Researcher: The target is a phage XkdN-like protein from Eubacteriales, possibly a single domain of it: MEQNKEDVFKRFLAKAEKRAEEKKIHRTCLVRVPSMDERIRIRGLSKQEIAEVSEIDNTDDPYAGDKYSVYIATVEPDLKAVAKQMKEDGNIQEYTDVVDIFEIYEIRQMAEKIMELSGVSGKNKIEVIEESLKN

The starting design is a 73-residue minibinder: MSVDEIARRLQRRAREAAREEFGDFYRTPLGRAYYAFRAFVFLLYDAKQAGKVTKEEAKRLRKEFRRQLFSNV

Folding the sequences together gives this model.
Amino acid sequence: MEQNKEDVFKRFLAKAEKRAEEKKIHRTCLVRVPSMDERIRIRGLSKQEIAEVSEIDNTDDPYAGDKYSVYIATVEPDLKAVAKQMKEDGNIQEYTDVVDIFEIYEIRQMAEKIMELSGVSGKNKIEVIEESLKN
Amino acid sequence: MSVDEIARRLQRRAREAAREEFGDFYRTPLGRAYYAFRAFVFLLYDAKQAGKVTKEEAKRLRKEFRRQLFSNV
């Protein structure tokens, strides 16, 4: 079958333009958190934000990075506003402590989904169609 | 076993765990660094709780591995 170079170009261009537009927005998803019976909207992180997560240093809590990612990535409800109120009420010491209202397994699962939304994990792979021997 | 040898074993195990769980071929350089580092944090915590490294050693090893992993991302 003859492939028209203009058709291939137009098809790829259309896909490229769609992809560029999709990359301008954060991916989000809505998750149900069983312990609170609440629906929570989370987003993916930028490259800089992922680096910030890795900088969280708490030798007494190996989940501190996961907790930080949940804190910054929760867009609904406004978890930062909740944290401010709880700190003012004396219920938490640091703003990120608000995340402790969730169970550890929920924090793990949210953090993993956040990273999936960030595009740093995935199941898709390229398919090699043709190759030649090289030594 | 020296602290440096413990660190090397934990670093290797962290990279292996991340590869097994998330697949090495489909991860961006950033994702590979993140998941290897995350696995290391948990392994290092276990080593500290078992008395194999001190708190100060754990802080140093964590910083060193983070620097190593994120230097090229």
């Amino acid at each position: 079958m003859e492939q028209n170079k203009e058709d291939v170009f137009k098809r790829f261009l259309a896909k490229a333009e769609k992809r560029a537009e999709e990359k301008k927005i954060h991916r989000t998803c809505l998750v149900r958190v069983p312990s609170m019976d609440e629906r929570i909207r989370i987003r993916g992180l930028s490259k800089q934000e992922i680096a910030e997560v890795s900088e969280i240093d708490n030798t007494d809590d190996p989940y501190a990075g996961d907790k930080y990612s949940v804190y910054i990535a929760t867009v609904e409800p406004d978890l930062k506003a909740v944290a401010k109120q709880m700190k003012e009420d004396g219920n938490i010491q640091e703003y990120t402590d608000v995340v402790d209202i969730f169970e550890i397994y929920e924090i793990r699962q949210m953090a993993e989904k956040i990273m999936e939304l960030s595009g740093v994990s995935g199941k898709n792979k390229i398919e090699v169609i043709e190759e030649s021997l090289k030594n | 076993m020296s602290v440096d040898e413990i660190a090397r074993r934990l670093q290797r195990r962290a990279r292996e765990a991340a590869r097994e769980e998330f697949g090495d071929f489909y991860r961006t350089p950033l994702g590979r660094a993140y998941y290897a580092f995350r696995a290391f944090v948990f392994l290092l915590y276990d080593a500290k709780q078992a008395g194999k490294v001190t708190k100060e050693e754990a802080k140093r090893l964590r910083k060193e591995f983070r620097r190593q992993l994120f230097s090229n991302v």

How does it sit?

Modeller: Every structure and outcome here is a computed prediction, not a laboratory measurement. On the binder's second helix, Leu30 and Tyr34 meet target Ile50, Arg38 pairs with target Asp66, and Val41, Phe42 and Tyr45 gather around target Pro62. On its third helix, Lys55, Arg62 and Arg66 form salt bridges with target Asp60, Asp57 and Glu55, respectively. Residues are the binder's unless I call them the target's.

Researcher: If p.Tyr26Arg/p.Leu30Met/p.Arg38Gln/p.Phe42Leu were made, would binding suffer?

Modeller: Yes, predicted binding suffers badly, and no reliable placement emerges. Glutamine cannot keep Arg38's salt bridge, and the hydrophobic contacts at 30 and 42 are reshaped, so several causes are plausible.

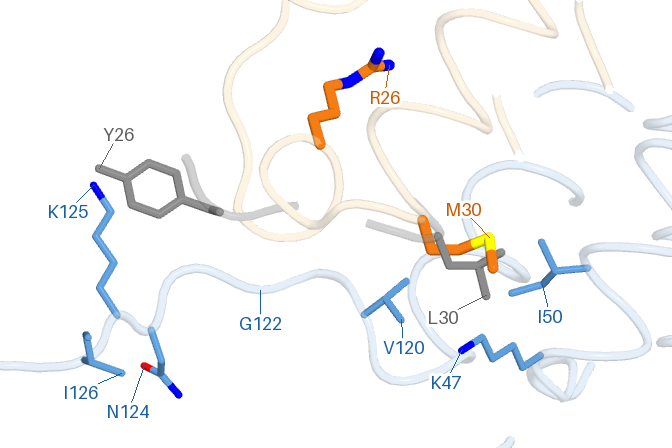
Binder edits p.Leu30Met/p.Tyr26Arg, old side chains gray and new ones orange, with target residues including Lys47, Ile50 and Val120 in blue. Throughout, dashed lines are the polar contacts of just the one model drawn; the discussion ignores those that don't recur across predictions.

Researcher: Can you tell me whether p.Phe22Ala/p.Tyr26Val/p.Tyr35Asp damages the interface?

Modeller: No, binding is predicted to hold. Residue 35 gives up its packing on target Met115 and Ser121, while Phe22 and Tyr26 had little contact to lose. New contacts may compensate, including Glu21 pairing with target Arg108. The start remains the working design.

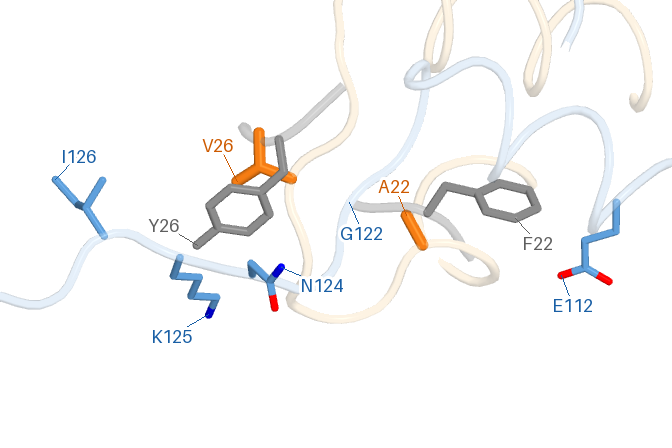
Edits p.Tyr26Val/p.Phe22Ala with target Glu112, Gly122 and Asn124.

Researcher: Say what p.Arg27Tyr/p.Leu30Glu/p.Val41Phe/p.Lys59Glu does to the interaction.

Modeller: It greatly loosens the predicted interaction, leaving the pose uncertain. Leu30 lay against target Ile50 and Val120, a greasy surface that probably suits a carboxylate poorly, though no edit is isolated.

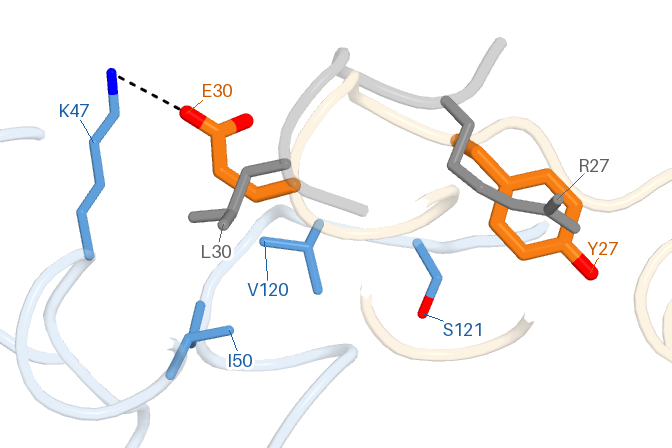
Edits p.Leu30Glu/p.Arg27Tyr with target Lys47, Ile50 and Val120.

Researcher: Give me a call on p.Arg27Phe/p.Gly31Lys/p.Tyr34Arg/p.Lys59Tyr: keep, cut, or indifferent?

Modeller: Cut; predicted binding worsens sharply, with no dependable pose. Gly31 grazed target Val120, and Tyr34 covered target Ile50 and Met115. Positive charges may be unwelcome on that nonpolar patch.

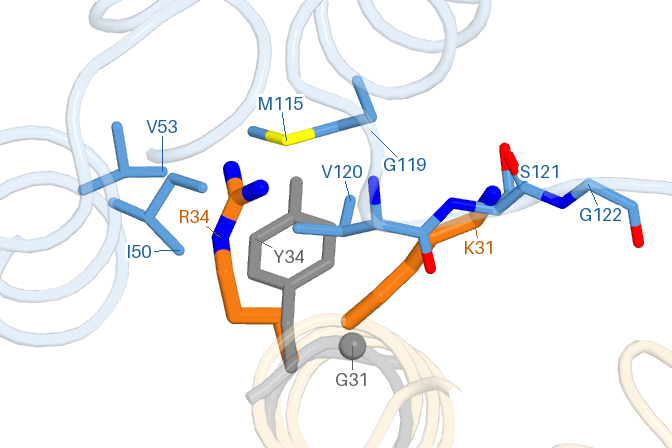
Edits p.Tyr34Arg/p.Gly31Lys overlaid on the earlier pose, with target Ile50, Met115 and Val120.

Researcher: Would binding suffer with p.Phe22Leu/p.Tyr26Met/p.Tyr34Lys/p.Phe70Glu?

Modeller: Yes, severely in the prediction, and the new contacts cannot be trusted. Charges replace both Tyr34 and the third helix's Phe70, which rested on target Ser54, so lost aromatic packing is a plausible cause.

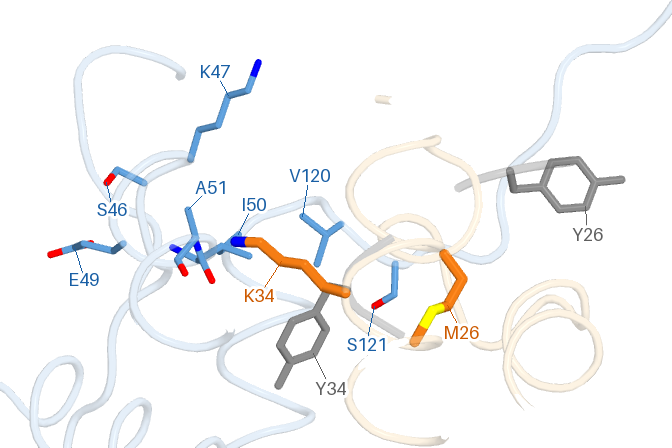
Edits p.Tyr34Lys/p.Tyr26Met overlaid on the earlier pose, with target Lys47, Ile50 and Val120.

Researcher: Does p.Phe25Lys/p.Arg27Gln/p.Tyr45Trp damage the interface?

Modeller: No, it is predicted to benefit binding, and it becomes the working design. Trp45 keeps tyrosine's packing on target Asp60 and Pro62, and its larger ring reaches target Thr59. Val41 and Arg62 pick up target Asn58. The loop's Lys25 and Gln27 make little or no contact, but may share the credit.

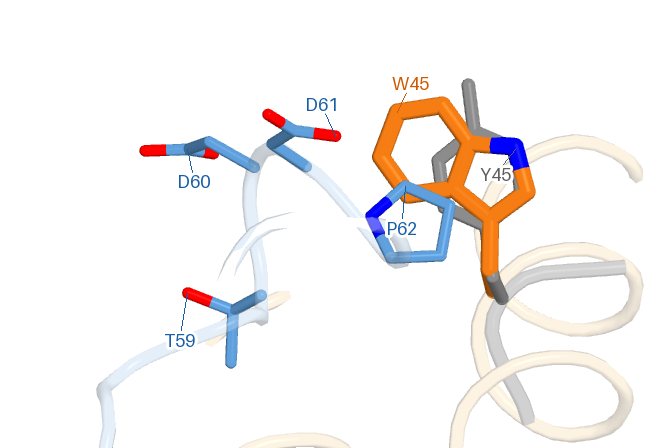
Edit p.Tyr45Trp with target Thr59, Asp60 and Pro62.

Researcher: What does p.Leu30Ile/p.Lys48Glu/p.Arg66Leu do to the interaction?

Modeller: It loosens the modelled interaction considerably. Glu48, on the second helix, loses the salt bridge to target Asp60 and may be repelled. Leu66 still touches target Ser54 and Glu55, but cannot supply arginine's hydrogen bonds or charge.

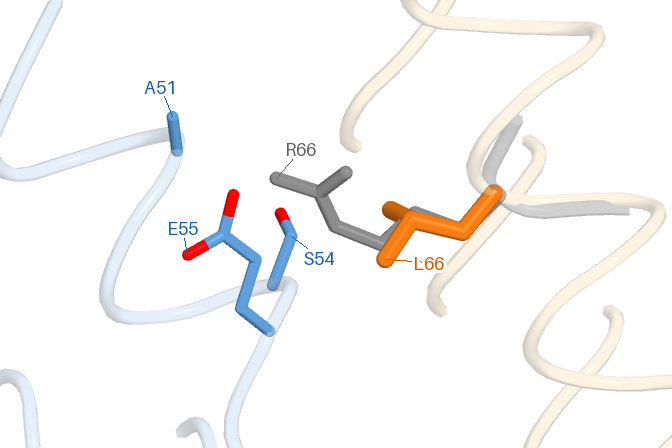
Edit p.Arg66Leu with target Ala51, Ser54 and Glu55.

Researcher: Keep, cut, or indifferent on p.Phe22Tyr/p.Gly31Leu/p.Arg38Asn/p.Lys48Asn?

Modeller: Cut; computed binding is far worse. The short, neutral asparagines forfeit the salt bridges to target Asp66 and Asp60. Leu31 adds bulk against target Met115 and Gly119, which may explain why the binder shifts.

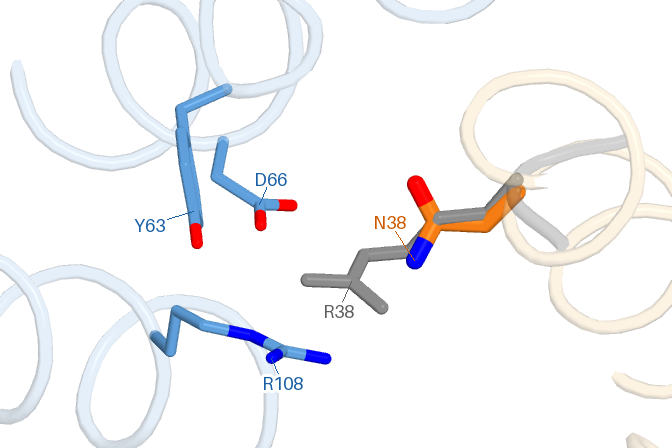
Edit p.Arg38Asn with target Tyr63, Asp66 and Arg108.

Researcher: If p.Tyr26Ile/p.Tyr34Ile/p.Phe42Val were made, would binding suffer?

Modeller: Yes, a large loss is predicted. Ile26 keeps the backbone hydrogen bond to target Gly122, and Ile34 still finds hydrophobic partners. Val42, however, only skims target Pro62 and Tyr63, suggesting it is too short to replace the ring.

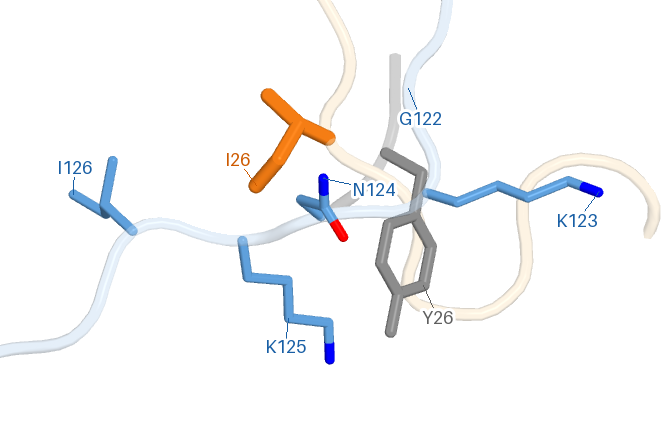
Edit p.Tyr26Ile with target Gly122, Lys123 and Asn124.

Researcher: Can you tell whether p.Leu30Ile/p.Trp45His/p.Lys55Arg/p.Arg62Lys harms the interface?

Modeller: Yes, binding is expected to suffer. Ile30 and Arg55 preserve their predecessors' contacts. Likelier causes are the smaller His45, which packs only on target Pro62, and Lys62, which loses the hydrogen bond to target Asn58.

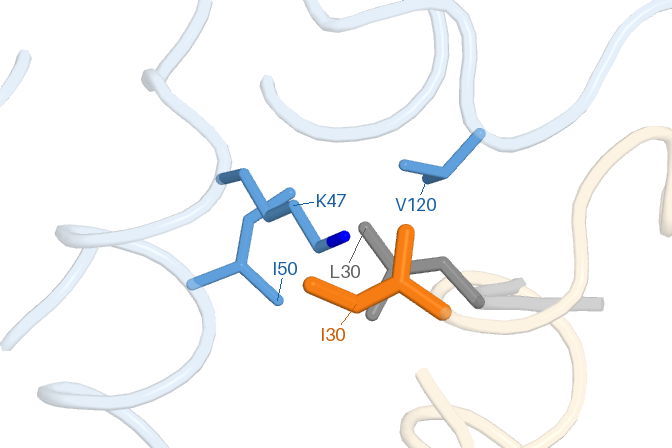
Edit p.Leu30Ile with target Lys47, Ile50 and Val120.

Researcher: Say what p.Tyr34Ala/p.Tyr35His/p.Val41Leu/p.Lys59Leu does.

Modeller: It weakens predicted binding drastically, and no convincing pose remains. Alanine removes the ring that lay on target Met115, and leucine removes Lys59's charge, which paired with target Asp57. Either could contribute.

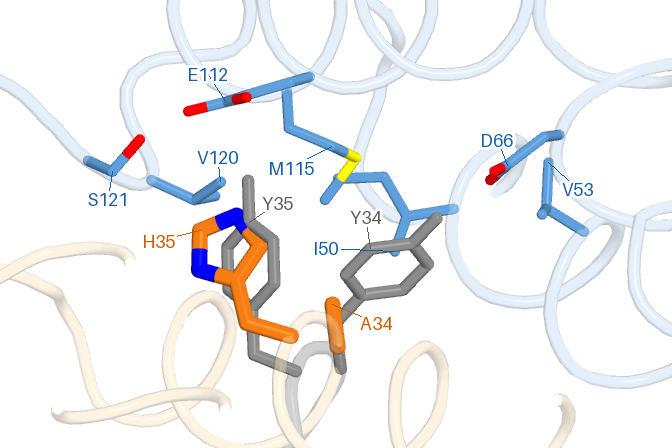
Edits p.Tyr35His/p.Tyr34Ala with target Ile50, Met115 and Ser121.

Researcher: Your call on p.Tyr35Asp/p.Phe42Met/p.Arg62Met?

Modeller: Cut; predicted binding worsens. Met42 retains target Pro62 and Tyr63, but Met62 trades a hydrogen bond to target Asn58 for packing. Asp35 loses target Ser121, although that edit was tolerated earlier in different company.

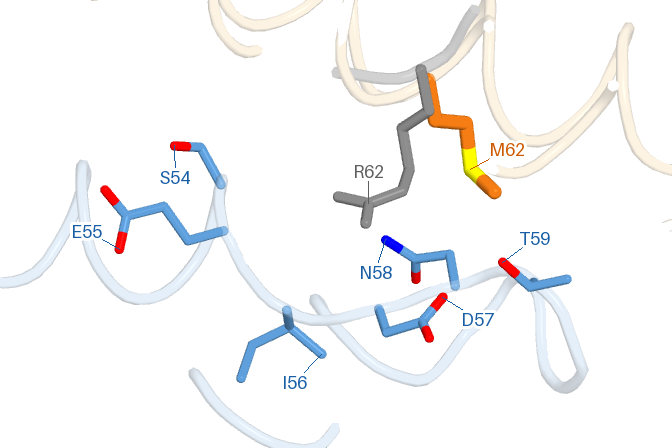
Edit p.Arg62Met with target Asp57, Asn58 and Thr59.

Researcher: Would p.Gln27Tyr/p.Gly31Ile/p.Arg38Gln make binding suffer?

Modeller: Yes, modelled binding falls steeply. Tyr27 gains packing on target Glu116, and Ile31 on target Ser118 and Gly119, but Gln38 loses the salt bridge to target Asp66. That missing charge or the bulk at 31 may be responsible.

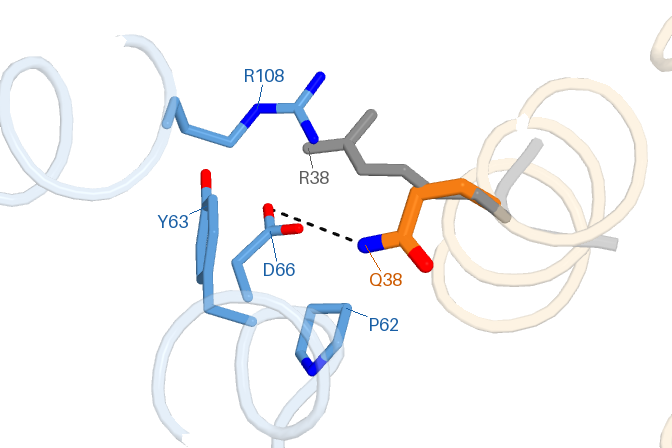
Edit p.Arg38Gln with target Pro62, Asp66 and Arg108.

Researcher: Does p.Phe22Ala/p.Trp45Tyr/p.Lys55Arg/p.Gln68Glu damage the interface?

Modeller: No, predicted binding benefits, and this becomes the working design. Arg55 keeps the salt bridge to target Asp60 and hydrogen-bonds to target Thr59, which the restored Tyr45 no longer reaches. Ala22 and Glu68 make no lasting contact, but Glu21 now pairs with target Arg108, and Lys25 with target Glu112. Trimming residue 22 may let the first helix and loop settle closer.

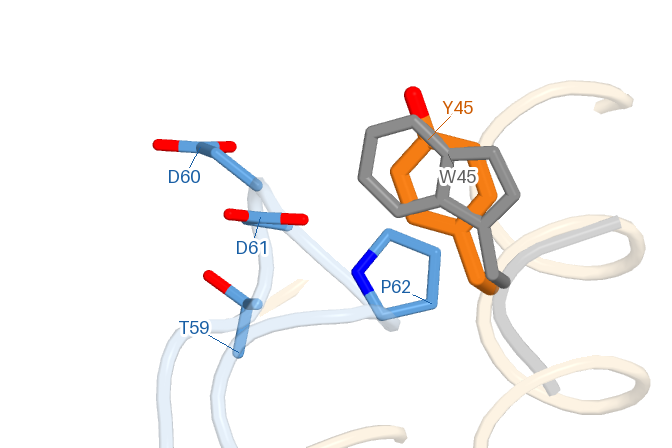
Edit p.Trp45Tyr with target Thr59, Asp60 and Pro62.

Researcher: What does p.Tyr26Gln/p.Thr28Phe/p.Arg62His do to the interaction?

Modeller: It greatly loosens the predicted interaction. Tyr26 and Thr28 made backbone hydrogen bonds with target Gly122 and Val120; these vanish, suggesting the loop rearranges. His62 bonds to target Asn58 but loses the salt bridge to target Asp57.

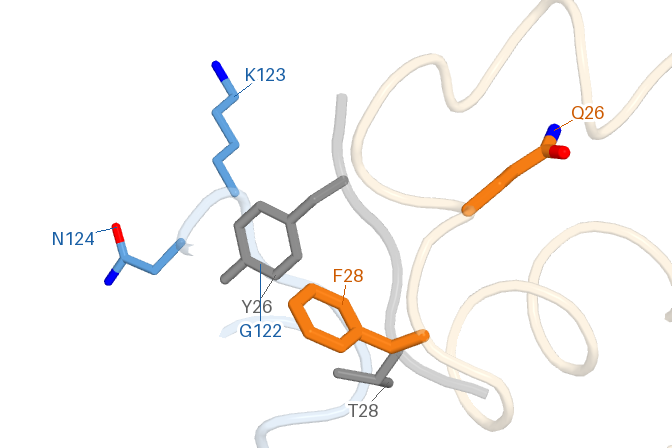
Edits p.Tyr26Gln/p.Thr28Phe, the old binder overlaid on the new pose, with target Gly122, Lys123 and Asn124.

Researcher: Keep, cut, or indifferent on p.Glu21Tyr/p.Tyr35Trp/p.Arg55Ile/p.Arg62His?

Modeller: Cut; computed binding worsens. Positions 21, 55 and 62 surrender their salt bridges. Tyr21 and Trp35 lean on target Glu112, but that packing apparently cannot replace the paired charges.

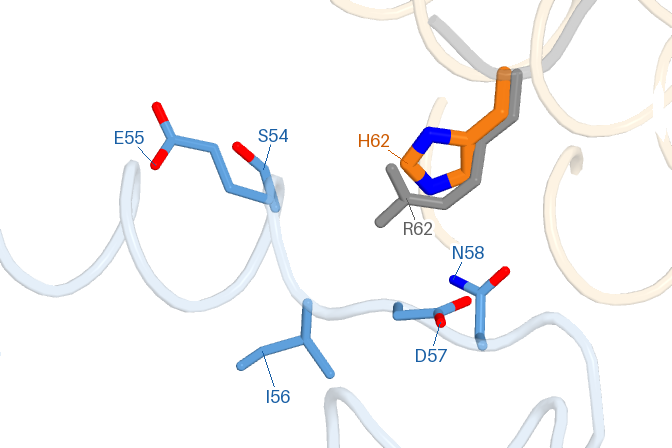
Edit p.Arg62His with target Ser54, Asp57 and Asn58.

Researcher: If p.Gln27Glu/p.Tyr35Trp/p.Lys48Leu/p.Phe70Tyr were made, would binding suffer?

Modeller: No, it is predicted to hold steady. Leu48 loses lysine's bonds to target Thr59 and Asp60, while Trp35 moves from target Glu112 to target Met115 and Ser121. New hydrogen bonds, Glu27 to target Asn124 and Tyr70 to target Ser54, may offset the losses. The working design is unchanged.

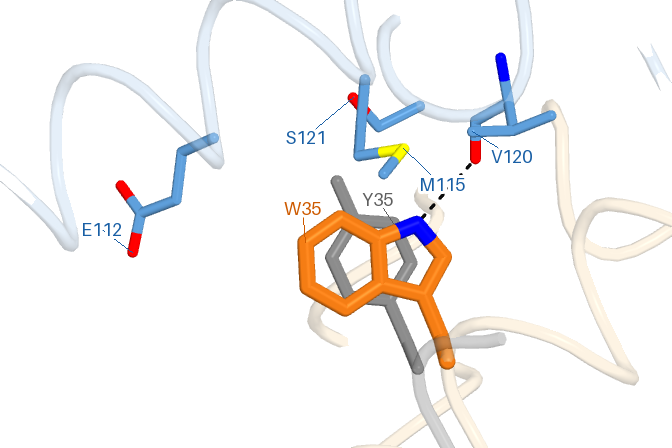
Edit p.Tyr35Trp with target Glu112, Met115 and Ser121.

Researcher: Can you tell me whether p.Lys25Leu/p.Tyr45His/p.Arg55Lys damages the interface?

Modeller: Yes, binding is expected to suffer. His45 keeps its packing and even bonds to the backbone of target Thr59. The cost may lie with Leu25 and Lys55, which lose the salt bridges to target Glu112 and Asp60.

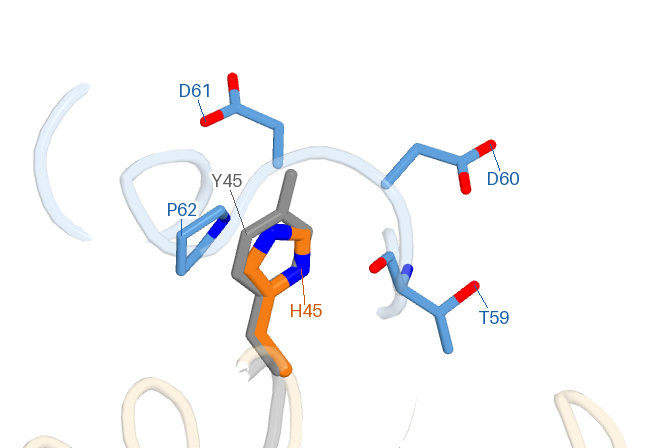
Edit p.Tyr45His with target Thr59, Asp60 and Pro62.

Researcher: Say what p.Tyr26Val/p.Thr28Val/p.Arg62Lys/p.Phe70Trp does.

Modeller: It loosens the modelled interaction. The valines let go of the target loop from Val120 to Asn124. Lys62 still pairs with target Asp57 but lacks arginine's bonds to the target backbone. Trp70's added reach to target Ile50 and Ala51 seems insufficient compensation.

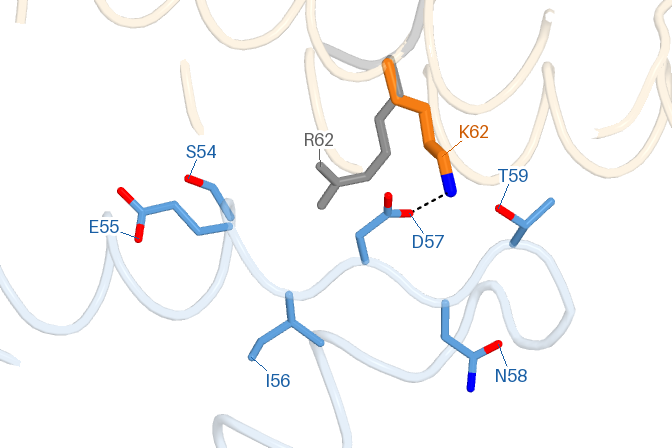
Edit p.Arg62Lys with target Ser54, Ile56 and Asp57.

Researcher: Which design is best overall?

Modeller: The working design, carrying p.Phe22Ala/p.Phe25Lys/p.Arg27Gln/p.Lys55Arg/p.Gln68Glu relative to the start. Its predicted binding is far better than the start's, and its interface is confidently modelled. Its sequence is: MSVDEIARRLQRRAREAAREEAGDKYQTPLGRAYYAFRAFVFLLYDAKQAGKVTREEAKRLRKEFRRELFSNV

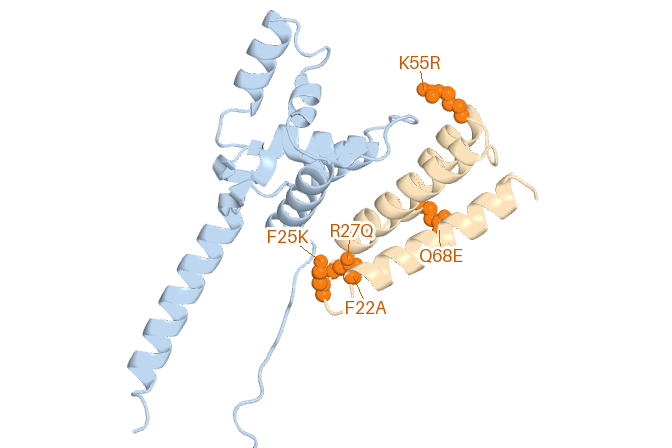
The whole final complex, target pale blue and binder pale orange, with side chains that differ from the start as orange spheres.

Researcher: What does this target want from a binder?

Modeller: Edits always came in groups, so individual preferences are inferred. The predictions favor positive side chains facing the target's acids: Arg38 at target Asp66, Arg55 at target Asp60, Arg62 at target Asp57 and Arg66 at target Glu55. Arginine seems especially suitable because its broad guanidinium group can pair charges while hydrogen-bonding to neighbours.

They also favor hydrophobic packing from the second helix: Leu30 against target Ile50 and Val120, Tyr34 on target Met115, and Val41, Phe42 and tyrosine or tryptophan at 45 around target Pro62. In the best design, Tyr26 and Thr28 hold the target loop backbone to backbone, while Glu21 and Lys25 pair with target Arg108 and Glu112. Positions 27, 35, 48 and 70 allow some change, depending on the accompanying edits.

The predictions argue against charges at 30 or 34, bulk in place of Gly31, losing the ring at 34 or 42, and replacing the arginines at 38, 62 or 66.